# Minibinder mutations against a predicted bacterial transcriptional regulator

The target is a predicted transcriptional regulator from bacteria.

Target sequence: MQMETITENQKVKVAKKIKKMFGHLDPKFEEYCPIRDVMALASDKWSILIILYLGYFPVIRFNKLKKYVYGISSKVLSERLKNLEADGYIFRKMYPEVPVRVEYGLTDFGHSYLQKLIELTEWVNDYSDVIMRNRKNYKQSI

Starting binder sequence: QSKEEQLIELAKRFHYEMDQIFGGDEEDEEDEEDEEEKAAAKFFAALAAIANFMRGMRRILNQ

Backbone model:
């Protein structure tokens, strides 16, 4: 069985990618950090719940979304939806009915974000299981 | 308990978990490096809460 190793060229490529991702923000806009914005989104219980529900239910009306997110005020829900729409995570579709029907859903970008988030959470879950098994095996081996 | 009731209870549990991670006292004592470590730790704790929510959602919707 061969173990695959990282070559010096691969190490250089990884280092360049990391530097490009984190090292070259325009100094004029140094306070803007895309990585921090992504982390902040996942850390906002309202915004992340909205995205999660829209991932499971393709199109939802405002009042149904408010019910499922639970405990959110109409003002806060409207603010979060406006911000998510402005950032391109969700779309808003208005149907000219009486009364007007408004529905929300994930954009392709919103689905892409959710998929990456799922991949990261799955890795975290697998890592937890691996650590717990390794700890048990270590204790039994002395 | 209906699926809707289960979804609401799942959301309540998620809110509780997120509030435990982010709803503590403000961090008055700080070194700048400690603040970044705390933010990263909270982000990874939030991922665990998100994973719990997704697991619960799958269970409820597959009934």
């Amino acid at each position: 069985m061969q173990m695959e190793t990282i070559t010096e060229n691969q190490k250089v490529k990884v280092a360049k990618k990391i530097k490009k991702m984190f090292g070259h923000l325009d100094p004029k806009f140094e306070e803007y950090c895309p990585i921090r914005d992504v982390m902040a989104l996942a850390s906002d219980k309202w915004s992340i719940l909205i995205i999660l529900y829209l991932g499971y239910f393709p199109v939802i009306r405002f009042n149904k979304l408010k019910k499922y997110v639970y405990g959110i005020s109409s003002k806060v829900l409207s603010e979060r939806l406006k911000n998510l729409e402005a950032d391109g995570y969700i779309f808003r579709k208005m149907y000219p009915e009486v009364p007007v029907r408004v529905e929300y859903g994930l954009t392709d970008f919103g689905h892409s974000y959710l998929q990456k988030l799922i991949e990261l959470t799955e890795w975290v879950n697998d890592y937890s299981d691996v650590i717990m098994r390794n700890r048990k095996n270590y204790k039994q081996s002395i | 308990q209906s699926k809707e009731e289960q979804l609401i209870e799942l959301a309540k549990r998620f809110h509780y978990e997120m509030d435990q991670i982010f709803g503590g006292d403000e961090e008055d004592e700080e070194d700048e490096e400690d603040e970044e470590e705390k933010a990263a730790a909270k982000f990874f704790a939030a991922l665990a809460a998100i994973a719990n929510f997704m697991r619960g959602m799958r269970r409820i919707l597959n009934q």

Nothing here is measured experimentally; all structures and binding effects are computational predictions.

## Trial 1: F43Y

In the F43Y variant, predicted binding to the target is weaker than in the starting design. Binder Phe43, in helix 2, rests against target Met39 and Leu120. Tyrosine keeps Met39 but trades Leu120 for target Ser43, which suggests that the added hydroxyl draws the ring away from a nonpolar spot. The starting sequence remains the working design.

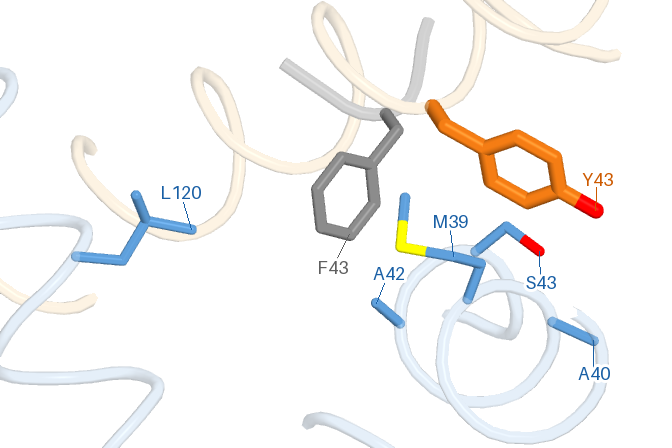
F43Y beside target Met39, Ser43 and Leu120, with the old side chain in gray, the new one in orange and target residues in blue. Only one of the repeated predictions is pictured each time, with dashes for its possible hydrogen bonds; the text counts only contacts that most of the models share.

## Trial 2: D19I, E36Q, F53I and L61P

D19I, E36Q, F53I and L61P leave the binder's predicted hold on the target far looser, and the variant cannot be placed reliably. In the working design, binder Asp19 forms a salt bridge with target Lys45, and binder Glu36 has no steady partner. Binder Phe53 lies against target Leu49, Leu52 and Tyr53, and binder Leu61 against target Tyr56 and Phe57. The lost charge pair, the missing ring or a proline in helix 2 could each be responsible. None of the mutations is kept.

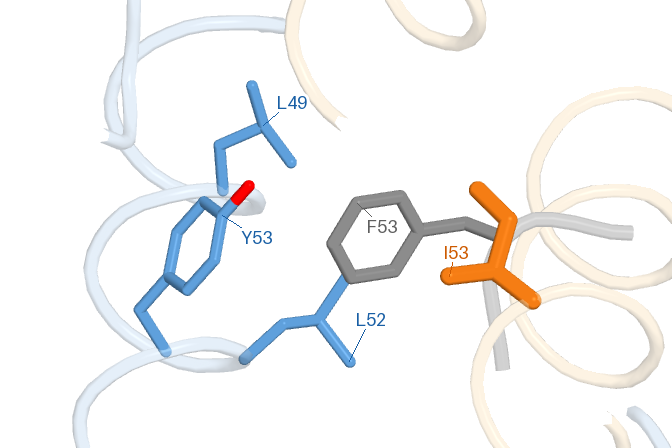
F53I laid onto the earlier design's pose, near target Leu49, Leu52 and Tyr53.

## Trial 3: R55E

The computed consequence of R55E is greatly weakened binding, with no dependable bound structure. Binder Arg55 only grazes target Asn125, so its contacts do not explain so large a loss. Reversing the charge may disturb longer-range electrostatics. Arg55 stays.

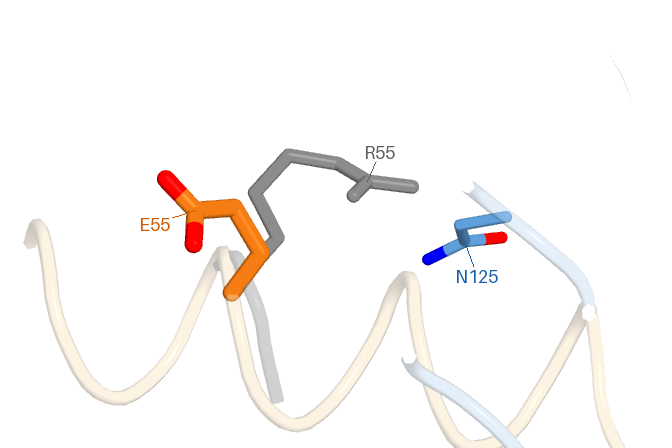
R55E next to target Asn125.

## Trial 4: L7V, F22L, M54V and R55F

With L7V, F22L, M54V and R55F, the predicted affinity falls. Binder Met54 sits among target Leu52, Ile118 and Thr121, whereas the shorter valine only brushes target Leu52, Tyr56 and Ile118. Binder Leu22 likewise hardly reaches target Ser43, which phenylalanine covers. Binder Val7 touches target Tyr53 and Tyr68 but lacks the earlier backbone hydrogen bond to Tyr53, while binder Phe55 makes fuller contact with target Asn125. Thinner packing is a likely cause, though no single mutation can be blamed. The working design is unchanged.

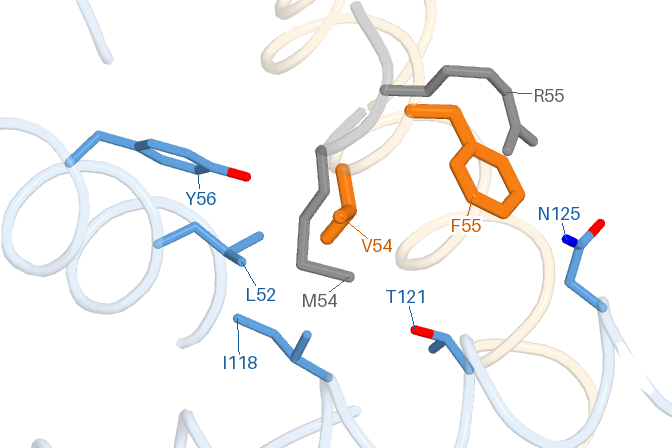
M54V and R55F with target Leu52, Tyr56, Ile118, Thr121 and Asn125.

## Trial 5: A11Q

With A11Q in place, the binder is expected to bind the target better. Binder Ala11, in helix 1, only skims target Leu49, Tyr53, Tyr68, Val69 and Tyr70. Glutamine lies against target Tyr53 and Tyr70, and hydrogen-bonds to Tyr53 and to the backbone of Tyr68 and Tyr70. Its amide appears to satisfy polar groups that a methyl cannot. The gain comes despite losses elsewhere, including the salt bridge from binder Glu4 to target Lys67. A11Q joins the working design.

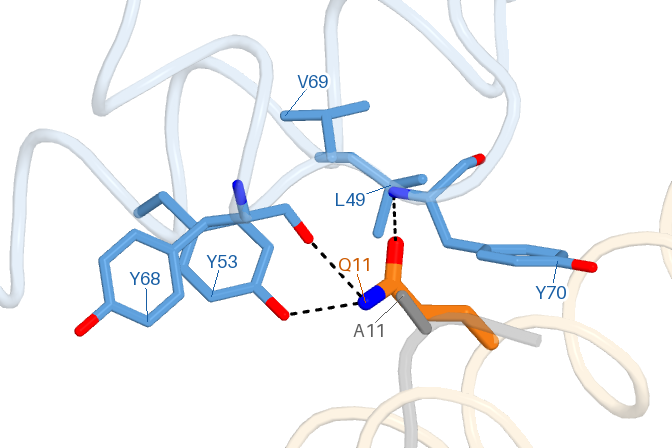
A11Q among target Leu49, Tyr53, Tyr68, Val69 and Tyr70.

## Trial 6: Q11K, A39L, L47P and I50L

In the variant with Q11K, A39L, L47P and I50L, modelled binding is far weaker than in the working design, and no clear binding position emerges. Lysine cannot both donate and accept side-chain hydrogen bonds as binder Gln11 can. Proline replaces binder Leu47, a partner of target Leu120, and may kink the middle of helix 2. Binder Ile50 normally meets target Ala42, Ile48, Leu117 and Thr121, while binder Ala39 has no steady contact. The effects cannot be separated, and all four mutations are dropped.

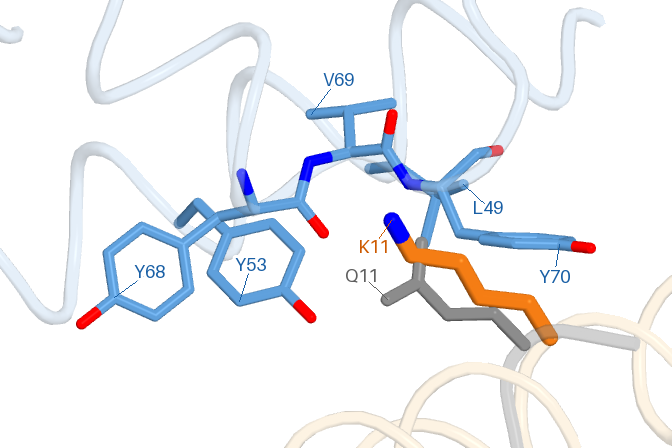
Q11K laid onto the earlier design's pose, near target Tyr53, Tyr68 and Tyr70.

## Trial 7: Q11Y and R55K

Q11Y and R55K leave the predicted hold far looser, without a trustworthy model of the complex. A rigid tyrosine ring may be too bulky for the space that binder Gln11 occupies between target Tyr53 and Tyr70. Binder Arg55 hydrogen-bonds to target Asn125 in the working design, so the change to lysine may also contribute. Neither is carried forward.

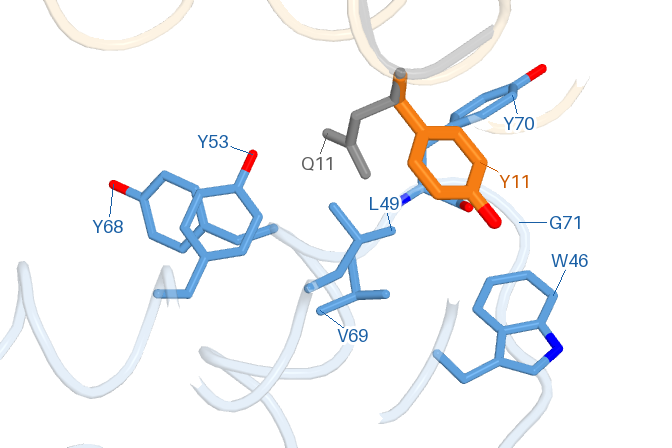
Q11Y laid onto the earlier design's pose, near target Trp46, Leu49, Tyr53, Tyr68 and Tyr70.

## Trial 8: F14K

The predicted consequence of F14K is severely weakened binding, and the binder finds no convincing position on the target. Binder Phe14 lies against target Lys45 and Leu49. Lysine would remove that aromatic cover and put a positive charge beside another lysine and a hydrophobic leucine, a likely reason for the loss. Phe14 stays.

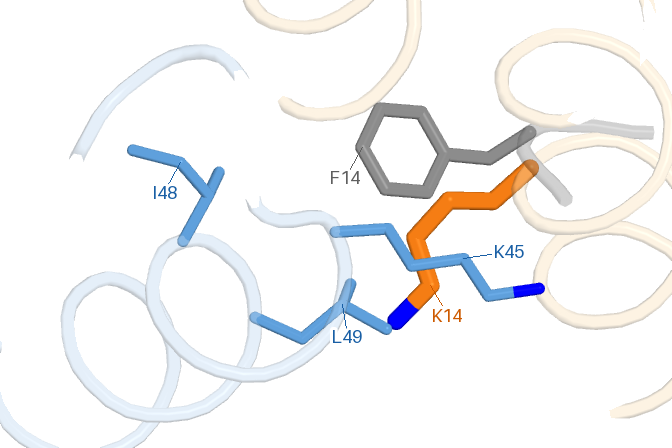
F14K laid onto the earlier design's pose, near target Lys45, Ile48 and Leu49.

## Trial 9: K12W

With K12W, the computed affinity falls. Binder Lys12 leans on target Tyr70, while tryptophan makes no lasting contact with the target. The flexible lysine chain can probably settle along the tyrosine ring in a way that the bulky indole cannot. The working design keeps Lys12.

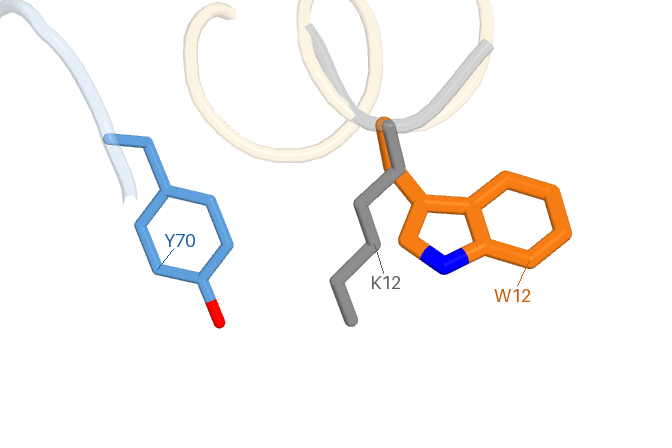
K12W beside target Tyr70.

## Trial 10: F43V and L61F

With F43V and L61F in place, the binder is expected to bind less well. In the working design, binder Phe43 reaches target Met39, Ala42 and Leu120, but valine retains only Met39. Binder position 61 touches target Tyr56 as either leucine or phenylalanine. The contacts point to lost reach at position 43, although this pair does not isolate it. Both mutations are set aside.

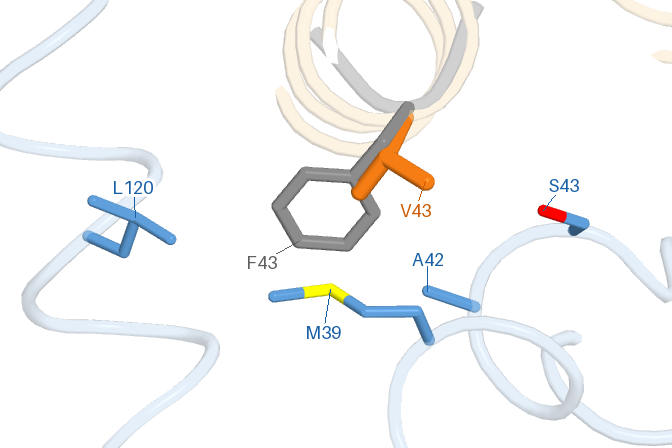
F43V with target Met39, Ala42, Ser43 and Leu120.

## Trial 11: M18L, D19E, A39K and M54H

In the variant with M18L, D19E, A39K and M54H, predicted binding is far weaker. Binder Leu18 keeps methionine's contact with target Lys45 but loses target Ser43. Binder Glu19 forms no salt bridge to that lysine despite having aspartate's charge, and binder position 39 still has no steady partner. Binder His54 keeps target Ile118 and gains a hydrogen bond to target Tyr56, but gives up Leu52 and Thr121. The new bond seems not to repay the lost packing and charge pair. The working design stands.

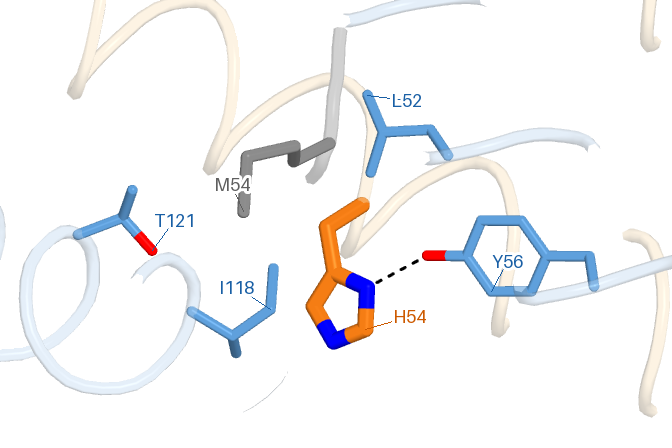
M54H among target Leu52, Tyr56, Ile118 and Thr121.

## Trial 12: Q11R, F43I, A46L and L61P

Q11R, F43I, A46L and L61P leave the modelled hold far looser, with no reliable placement. Arginine brings bulk and charge to the hydrogen-bonding site of binder Gln11, and isoleucine removes the ring of binder Phe43. Leucine may crowd target Ala42, which binder Ala46 just touches, and proline may fray the end of helix 2 near target Tyr56. Any of these could contribute, and none is retained.

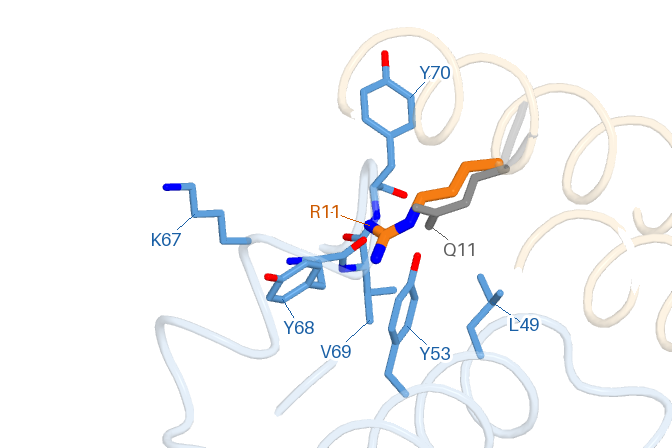
Q11R laid onto the earlier design's pose, near target Tyr53, Lys67, Tyr68 and Tyr70.

## Trial 13: Q11S and A40V

The computed consequence of Q11S and A40V is strengthened binding. Binder Ser11 gives up glutamine's contacts with target Tyr70 but keeps the hydrogen bonds to target Tyr53 and the Tyr68 backbone. Binder Val40 presses against target Met39, which alanine scarcely reaches. Binder Glu4 also gains salt bridges to target Lys64 and Lys67 and a hydrogen bond to Tyr68. The smaller serine may let helix 1 settle better while valine adds hydrophobic contact, but their shares are unknown. Both enter the working design.

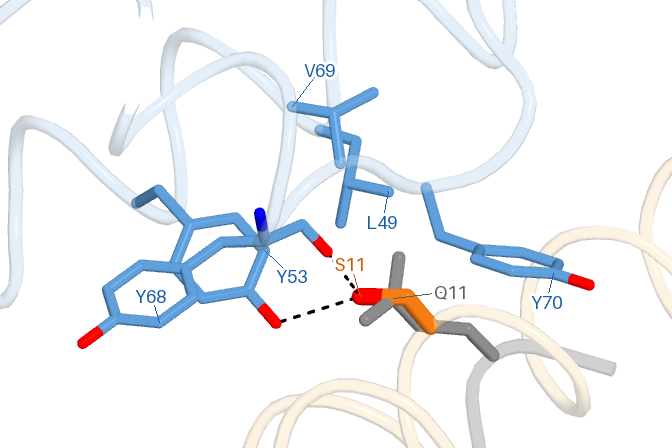
Q11S among target Leu49, Tyr53, Tyr68, Val69 and Tyr70.

## Trial 14: E4D, I8W, F43Y and L47E

With E4D, I8W, F43Y and L47E, the predicted affinity falls sharply, and the bound arrangement is uncertain. Aspartate may be too short for the bridges from binder Glu4 to target Lys64 and Lys67. Tryptophan may not fit where binder Ile8 meets target Lys67 and Tyr70. L47E would set a charge against hydrophobic target Leu120, and F43Y is already unfavorable alone in the starting design. The set is discarded.

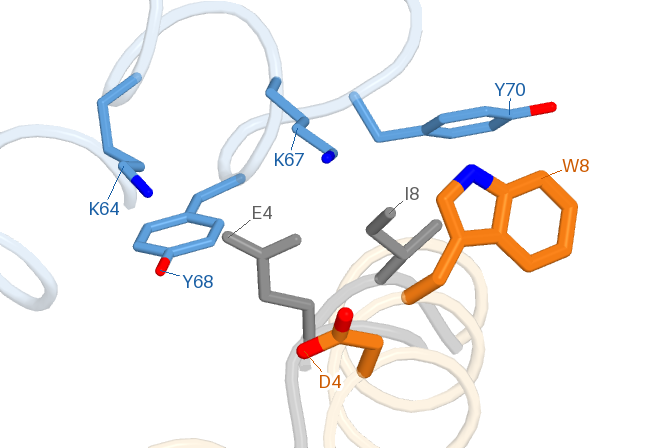
E4D and I8W laid onto the earlier design's pose, near target Lys64, Lys67, Tyr68 and Tyr70.

## Trial 15: F22M, V40E, A46G and A51L

With F22M, V40E, A46G and A51L in place, the binder is expected to bind far worse, and its position is unresolved. The mutations replace the binder ring that covers target Ser43 and put a charge where binder Val40 meets target Met39. Glycine may destabilize helix 2 opposite target Ala42, and leucine adds bulk where binder Ala51 grazes target Thr121 and Asn125. No single cause can be assigned, and the working design is unchanged.

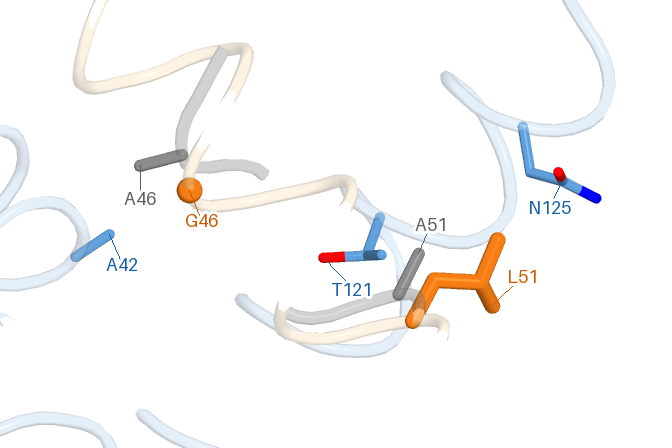
A51L and A46G with target Ala42, Thr121 and Asn125.

## Trial 16: R58V

In the R58V variant, computed binding is weaker. Neither side chain at binder position 58 touches the target steadily, so the contacts do not explain the result. Valine's poorer fit to a helix or the lost positive charge may matter. Arg58 stays.

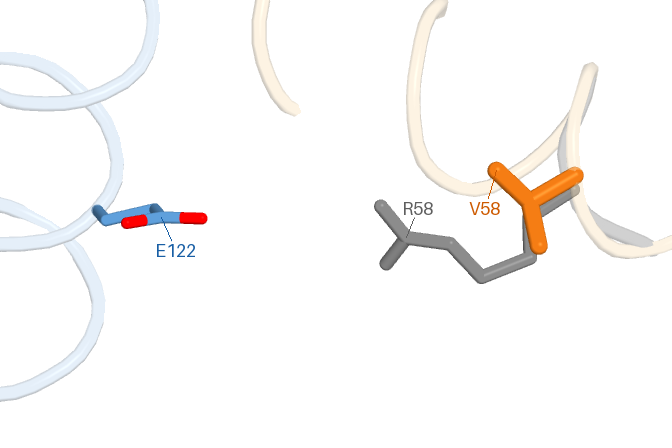
R58V with target Glu122.

## Trial 17: A39E and A51R

A39E and A51R leave the predicted hold about as it is. Binder Arg51 lies against target Asn125 and hydrogen-bonds to it, where alanine makes only glancing contact. Binder position 39 remains without a steady partner. An exposed hydrogen bond may be worth little, or the two mutations may offset each other. The pair is not adopted.

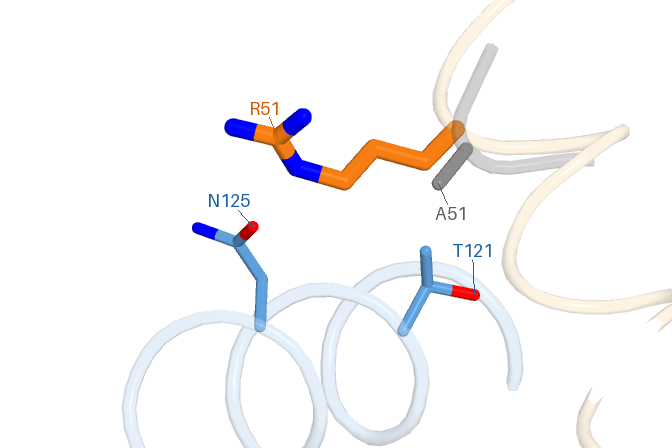
A51R beside target Thr121 and Asn125.

## Trial 18: H15L, E36A, A48L and A51R

The predicted consequence of H15L, E36A, A48L and A51R is strengthened binding. Binder His15 touches target Lys45 and Trp46 and hydrogen-bonds to the backbone of target Val69 and Tyr70. Leucine gives up those bonds but nestles among target Lys45, Trp46, Leu49 and Tyr70. Binder Leu48 makes a new contact with target Val124, and binder Arg51 lies along target Thr121 and Asn125. E36A removes a salt bridge that the working design forms with target Arg36. Broader nonpolar contact seems to outweigh the polar losses, though no mutation can be credited alone. All four are kept.

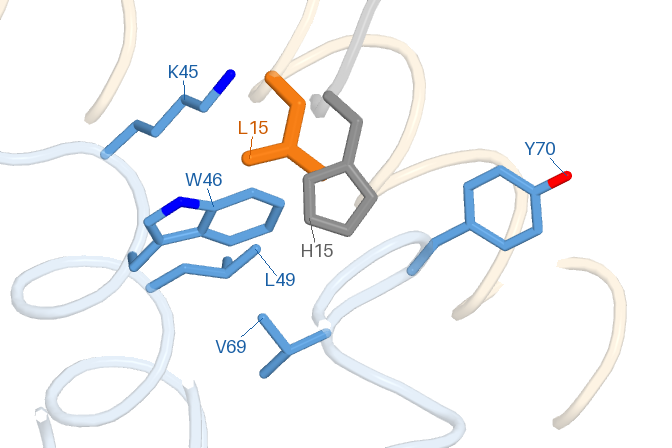
H15L among target Lys45, Trp46, Leu49, Val69 and Tyr70.

## The design with A11S, H15L, E36A, A40V, A48L and A51R

This is the best design overall. It is predicted to bind far better than the starting design, and its interface is modelled with confidence.

Final binder sequence: QSKEEQLIELSKRFLYEMDQIFGGDEEDEEDEEDEAEKAVAKFFAALLAIRNFMRGMRRILNQ

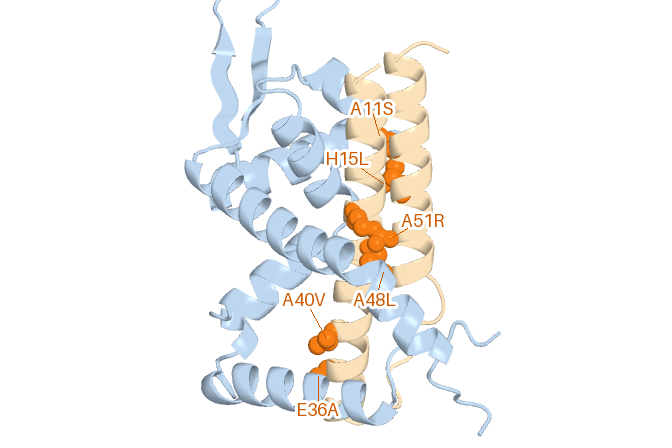
The whole final complex, with the target in pale blue, the binder in pale orange and side chains that differ from the start as orange spheres.

## What this target wants from a binder

The predictions favor a broad hydrophobic face spread over two helices. Binder Phe14, Leu15, Ile50 and Phe53 cover the target patch around Trp46, Ile48, Leu49 and Leu52. Binder Val40, Phe43, Leu47, Leu48 and Met54 extend this face to target Met39, Leu117, Ile118, Leu120 and Val124, and binder Met57 and Leu61 meet target Tyr56. Phenylalanine at binder positions 14 and 43 has direct support from single mutations.

At binder position 11, they favor a neutral hydrogen-bonding side chain, serine or glutamine, that reaches target Tyr53 and the Tyr68 backbone. Around the edge, the preferred design pairs binder Glu4 with target Lys64 and Lys67, and binder Asp19 with target Lys45. Binder Lys12 rests on target Tyr70, and binder Met18 and Phe22 cover target Ser43.

The predictions disfavor lysine at binder position 14, tyrosine at 43 and tryptophan at 12, as well as R55E and R58V, even though those arginines make little direct contact. On the less certain evidence of combined mutations, they also argue against charged or aromatic residues at binder position 11, acids at 40 or 47, smaller or polar residues at 54, and proline or glycine in helix 2.